# Side-chain replacements in a nanobody against a RelE/StbE toxin

The target was an addiction module toxin of the RelE/StbE family from the Terrabacteria group, possibly one domain of it.

Target sequence: MDYKIEFSKKAKKQFKSLPKLFQERLAPQINALASNPRPRGSIQLSGVEEDVYRIRVGDYRIVYEIYDKILLVWIIEMGHRREVYRKK

Starting nanobody, numbered sequentially along the chain: QVQLQESGGGLVQAGDSLRLSCAASGRTIDKYLMGWFRQAPGKEREFVAASLFRTKYADSVKGRFTISRNNAKNTVYLQMNSLKPEDTAVYYCVASEDGYTGRFVRGEGYNYWGQGTQVTVSS

The two are predicted to dock like this:
Amino acid sequence: MDYKIEFSKKAKKQFKSLPKLFQERLAPQINALASNPRPRGSIQLSGVEEDVYRIRVGDYRIVYEIYDKILLVWIIEMGHRREVYRKK
Amino acid sequence: QVQLQESGGGLVQAGDSLRLSCAASGRTIDKYLMGWFRQAPGKEREFVAASLFRTKYADSVKGRFTISRNNAKNTVYLQMNSLKPEDTAVYYCVASEDGYTGRFVRGEGYNYWGQGTQVTVSS
């Protein structure tokens, strides 16, 4: 079952702002969500909508929503887990 | 930058129907989370409906209200059927470019608000 991957405007900006090396590291992990949107190690976010998940790739996190009925993964945001300290 | 303008409010009788429109300008809304909030006098704003790739409704309006959009016209609609006096409120169109329905339902993550349109339902 293959899901379509779509980016929110925020997530698209965040991805494009990453150094090229990190884009190359993250892209395969994002694309892998198309065939497995709930991979081992994914965490459903508590206290929010039940279909919102987070995965980690190194020090980066990717937050996304799964729409099973239309086979869509909606990438909401991404960033370094220490983003609060690095916002400059 | 998105500007939102609501229209279609008015005074109606209980049981009537009314359709609200929200014209968006500045940017296309096809990937924006769009929705409606309402506020009755002396009360906090409350969630009514939201639409992105799915729709969500407050329990108080489920089955009576329908949110829809026409991306070609850059417009969002709220069809309100079987109106009740408790539906009386100012209705606000809202938009978020980076939200998801759960965050929006909890009143978080909205970027843009319309000016509101009054809906009054008399008994």

All structures and binding effects below, however plausible, were computed rather than measured.

## 1. L52P

Binder L52, in CDR2, packed against target W74. With L52P in place, predicted binding fell. The candidate had no reliable pose, perhaps because proline restricted the backbone and offered less surface to the tryptophan.

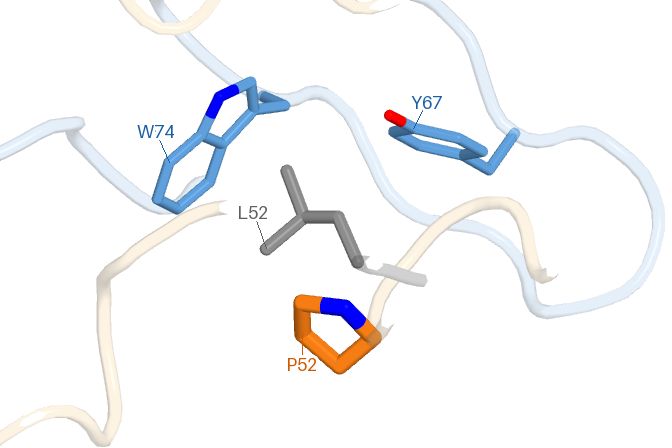
L52P near target Y67 and W74, with the old side chain gray, the new one orange and target residues blue. Dashes in these pictures mark polar contacts in a single prediction; the text follows the consensus of the predictions, so the two can differ.

## 2. D98W

In CDR3, binder D98 rested against target K10. Relative to the running best, D98W made the nanobody a poorer binder in the prediction. Its position on the target became uncertain. A bulky, neutral indole probably suited this lysine-rich helix less than a small acid did.

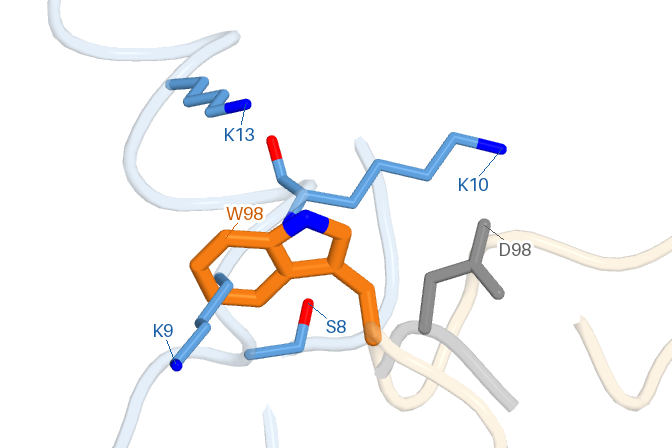
D98W overlaid on the earlier pose, beside target S8, K9, K10 and K13.

## 3. T101I

Binder T101, in CDR3, only grazed target E65. With T101I, the binder was expected to bind much more tightly, and this candidate became the running best.

Isoleucine merely brushed target E50, but the pose shifted. Binder E97 gained a salt bridge to target K13, and binder R27 no longer sat close to the like-charged target K9. Binder R54 lost its salt bridge to target D51 and its hydrogen bond to the target's I66 backbone. The benefit probably came from this repositioning.

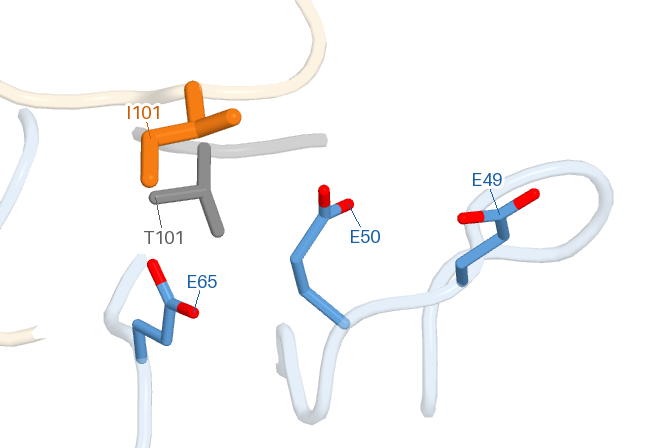
T101I beside target E49, E50 and E65.

## 4. E97P + D98E

Binder E97 lay against target K9, shared a backbone hydrogen bond with it and paired with K13, while binder D98 touched K10. The E97P + D98E variant was predicted to be severely impaired in binding. No dependable pose emerged. Proline lacks both the charge and the backbone NH of glutamate, a plausible cause, though neither replacement was tested alone.

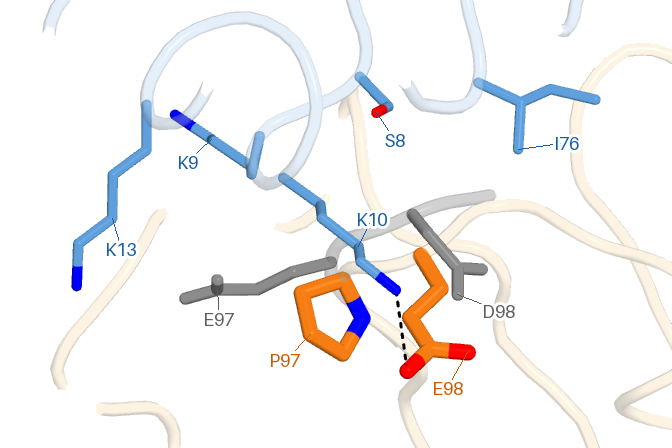
E97P + D98E near target S8, K9, K10, K13 and I76.

## 5. F53L + D98Y

Binder F53, in CDR2, nestled among target Y67, I70, L72 and W74, and binder D98 met K10. In the F53L + D98Y variant, modelled recognition of the target was far poorer than in the running best. The complex could not be placed with confidence. Reduced hydrophobic coverage and the missing acid may both have contributed.

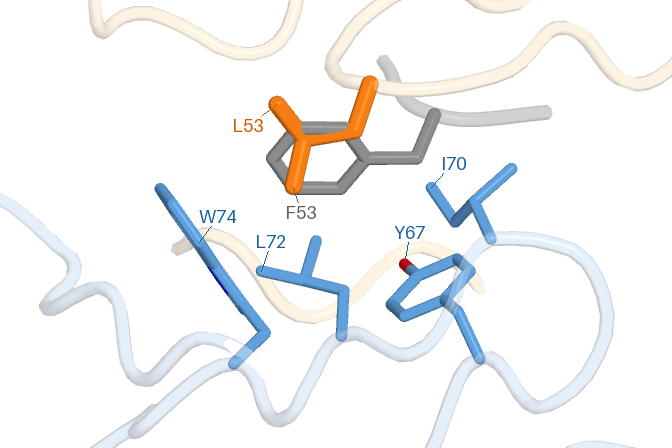
F53L among target Y67, I70, L72 and W74.

## 6. F53T + R54Y

Next to binder F53 and its hydrophobic patch, R54 lay against target E50 and Y67 and formed salt bridges with E50 and E65. Under F53T + R54Y, computed binding was much worse. No trustworthy arrangement was found. The pair removed an aromatic ring at 53 and a positive charge at 54, so their effects could not be separated.

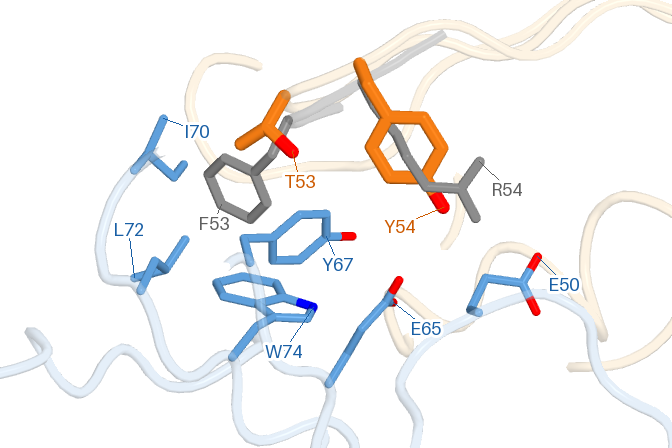
F53T + R54Y overlaid on the earlier pose, near target E50, E65, Y67, I70, L72 and W74.

## 7. F53E + E97Y

Binder F53 covered the patch around target W74, while binder E97 engaged K9 and K13. With F53E + E97Y in place, predicted binding fell sharply. The binding geometry was unresolved. Putting a charge against hydrophobic residues and taking one away from the lysines were both likely liabilities.

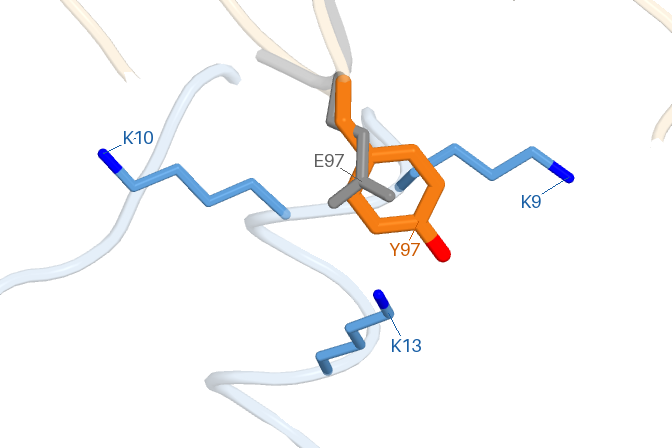
E97Y overlaid on the earlier pose, beside target K9, K10 and K13.

## 8. I101L

Binder I101 had only glancing contact with target E50. Relative to the running best, I101L gave a roughly equivalent binder in the prediction. Leucine packed more fully against E50 without evident benefit, suggesting that either aliphatic shape served. Isoleucine was retained.

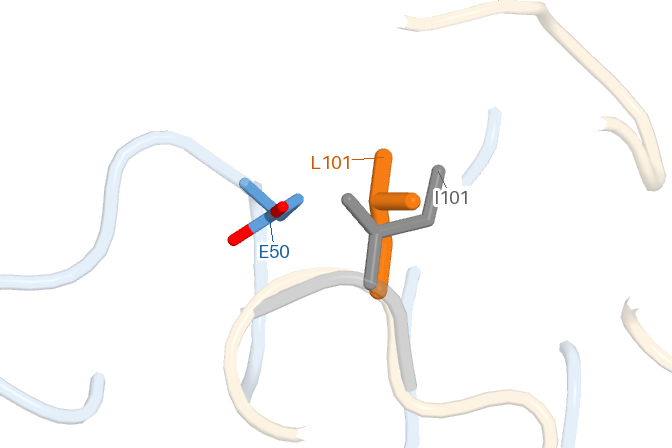
I101L beside target E50.

## 9. R103K

Binder R103, in CDR3, formed a salt bridge with target E77 but sat near the like-charged K10. With R103K, the binder was expected to bind less tightly. Lysine stayed near K10 and lost the bridge, although binder D98 moved from packing against K10 to pairing with its charge. Arginine's longer reach may have been needed for E77.

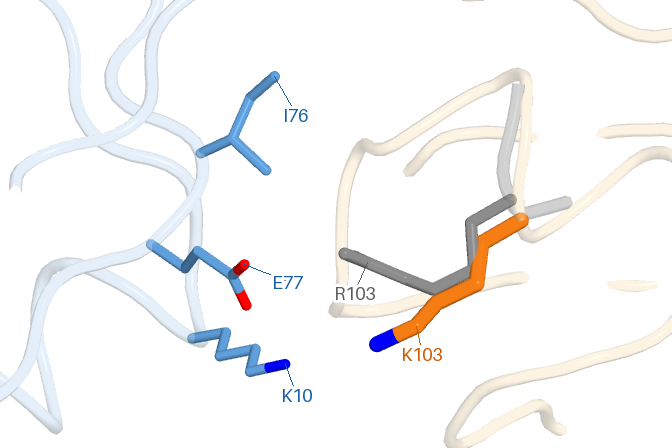
R103K near target K10, I76 and E77.

## 10. G99A

Binder G99, in CDR3, lightly touched target E65 and W74. Modelled binding was impaired in the G99A variant. Alanine packed against W74 and made a backbone hydrogen bond to it, so the contacts did not explain the loss. The loop may have depended on glycine's conformational freedom.

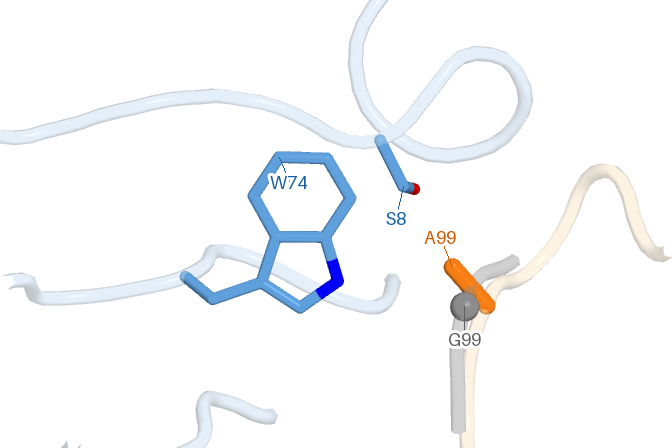
G99A near target S8 and W74.

## 11. E108G + Y110D

Binder E108 and Y110, late in CDR3, had no lasting contact with the target. In the E108G + Y110D variant, predicted recognition improved over the running best, and both replacements were carried forward. Neither new residue engaged the target. An indirect effect on loop shape was possible, but could not be assigned to either one.

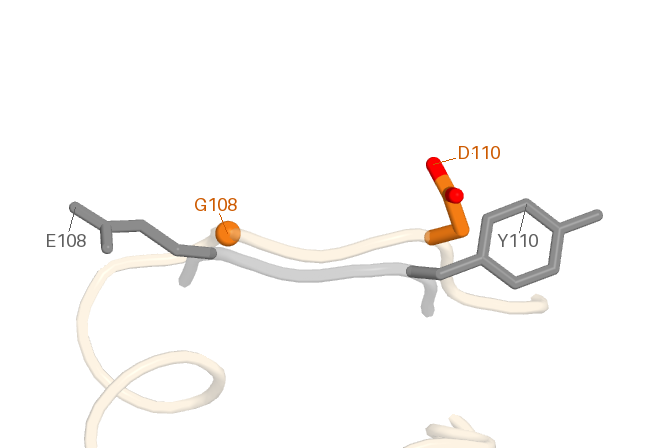
E108G + Y110D, with no target residue close enough to be drawn.

## 12. L33I

Binder L33, in CDR1, made no persistent contact with the target. Under L33I, computed binding was better, giving a new running best.

Isoleucine also stayed off the target, but contacts changed elsewhere. Binder K56 gained a salt bridge to target E50, and binder D98 traded packing on K10 for a salt bridge. The backbone hydrogen bond to target W74 passed from binder D98 to G99, and binder E97 lost its backbone bond to K9. The β-branched side chain may have adjusted how the loops sat.

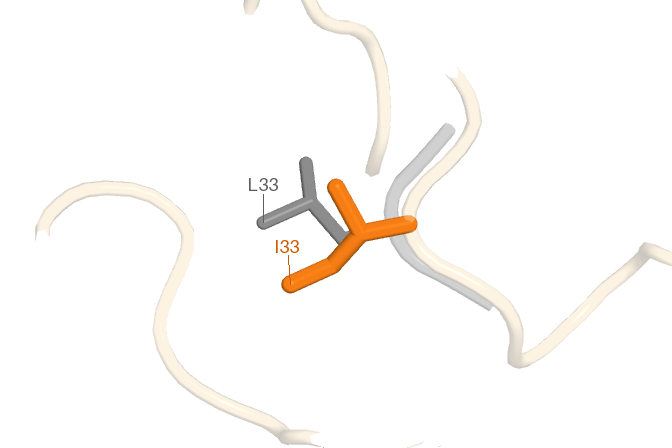
L33I, with no target residue close enough to be drawn.

## 13. D98Y

Binder D98 now formed a salt bridge with target K10. With D98Y in place, predicted binding dropped steeply.

Tyrosine only packed against K10. The salt bridges from binder R54 to target E65 and binder K56 to E50 disappeared, as did the hydrogen bond from binder Y100 to E50. New contacts from binder K56, Y100 and G102, to target E49, V48 and E50 respectively, apparently did not compensate. As with tryptophan, an aromatic ring seemed a poor substitute for this acid.

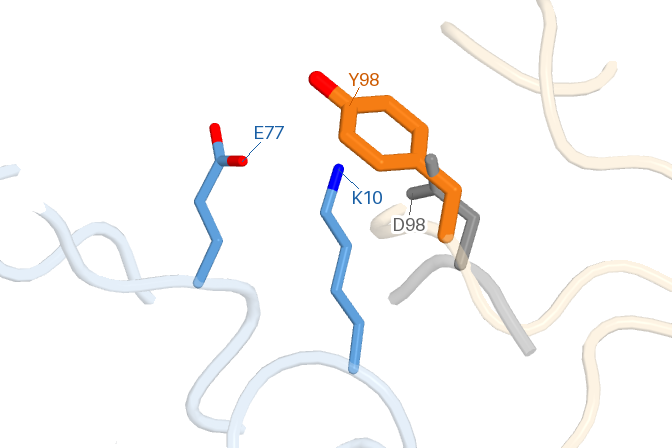
D98Y near target K10 and E77.

## 14. K31S + R103L

Binder K31, in CDR1, paired with target E6 and leaned on W74, while binder R103 paired with E77 near K10. Relative to the running best, K31S + R103L made a far poorer binder in the prediction. No convincing pose remained. Each replacement removed the partner of a target glutamate, and the losses may have compounded.

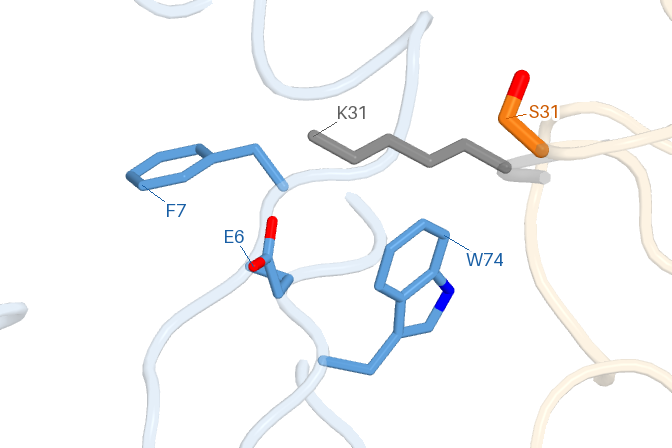
K31S near target E6, F7 and W74.

## 15. Y100K

Binder Y100, in CDR3, hydrogen-bonded to target E50 and packed against E50, V52 and I76. With Y100K, the binder was expected to bind far less tightly. Lysine touched target V48 and I76 but formed no salt bridge with the nearby acids. The site seemed to need tyrosine's broad ring and polar tip more than a positive charge.

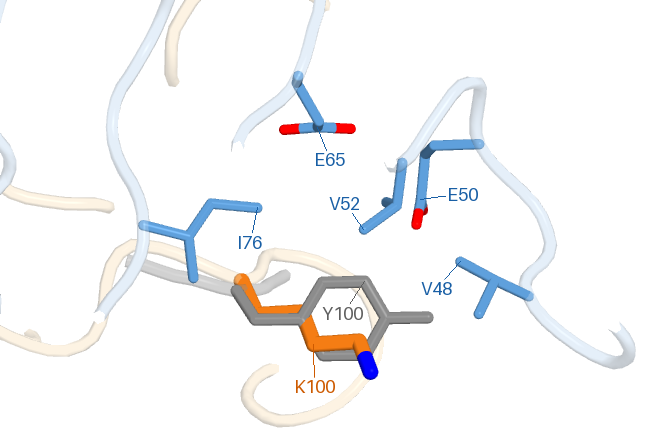
Y100K near target V48, E50, V52, E65 and I76.

## 16. R103S

Binder R103 still bridged to target E77 while lying close to K10. Predicted binding of the R103S variant was impaired. Serine made no sustained contact with the target. Together with the lysine result, this suggested that the E77 bridge outweighed any repulsion from K10.

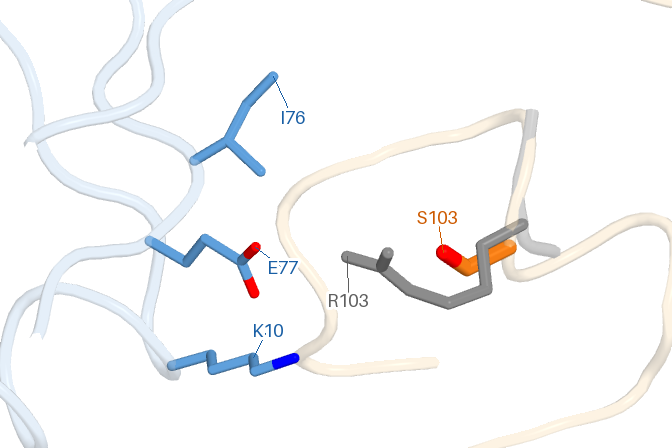
R103S near target K10, I76 and E77.

## 17. F53S

Binder F53 remained seated against target Y67, I70, L72 and W74. In the F53S variant, modelled recognition was far poorer than in the running best. The candidate lacked a credible pose, probably because a small polar side chain left the hydrophobic patch uncovered. This isolated position 53, which had previously changed only in pairs.

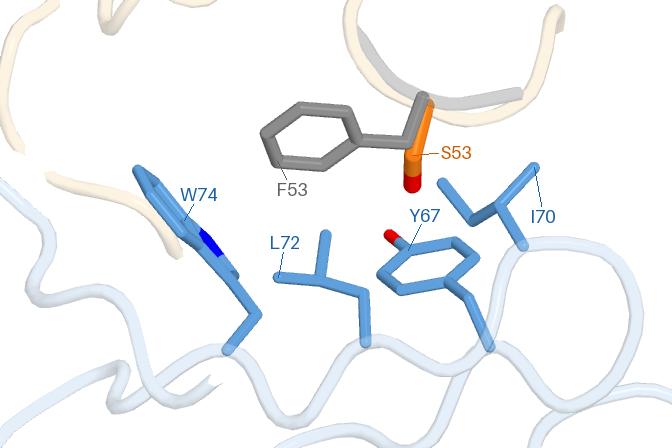
F53S overlaid on the earlier pose, near target Y67, I70, L72 and W74.

## The best design and what the target wants

The best design was candidate 12, carrying T101I + E108G + Y110D + L33I. It had a confidently modelled interface and was predicted to bind far better than the start.

Final sequence: QVQLQESGGGLVQAGDSLRLSCAASGRTIDKYIMGWFRQAPGKEREFVAASLFRTKYADSVKGRFTISRNNAKNTVYLQMNSLKPEDTAVYYCVASEDGYIGRFVRGGGDNYWGQGTQVTVSS

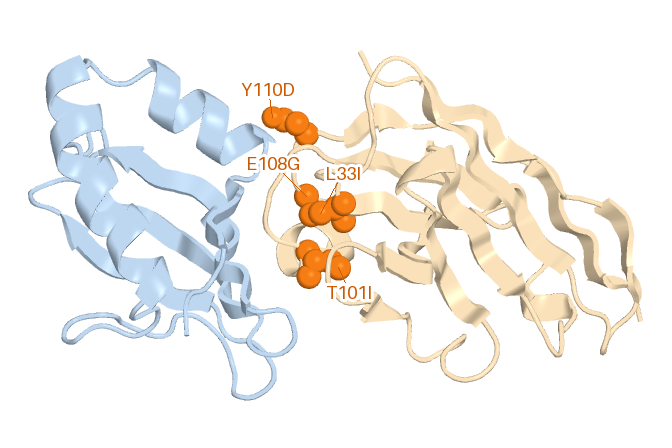
The final complex, with the target pale blue, the binder pale orange and side chains that differ from the start as orange spheres.

The predictions favored a hydrophobic core. Binder F53 supplied an aromatic ring for target Y67, I70, L72 and W74, with binder L52 also against W74. Binder Y100 covered target V52 and I76 while hydrogen-bonding to E50.

Around that core they favored complementary charges: acids at binder 97 and 98 for target K13 and K10, and basic residues at binder 31 for target E6, at 54 for E50 and E65, and at 56 for E50. At binder 103, arginine was preferred for target E77. Positions 31, 54 and 97 were changed only in pairs and 56 never, so their individual weight remained uncertain.

The predictions also favored glycine at binder 99 and isoleucine or leucine at 101. The gains all came from positions with little or no target contact, including I33 and the G108 and D110 pair. Replacements to avoid were proline at 52, a small polar residue at 53, aromatics at 98, alanine at 99, lysine at 100, and lysine or serine at 103.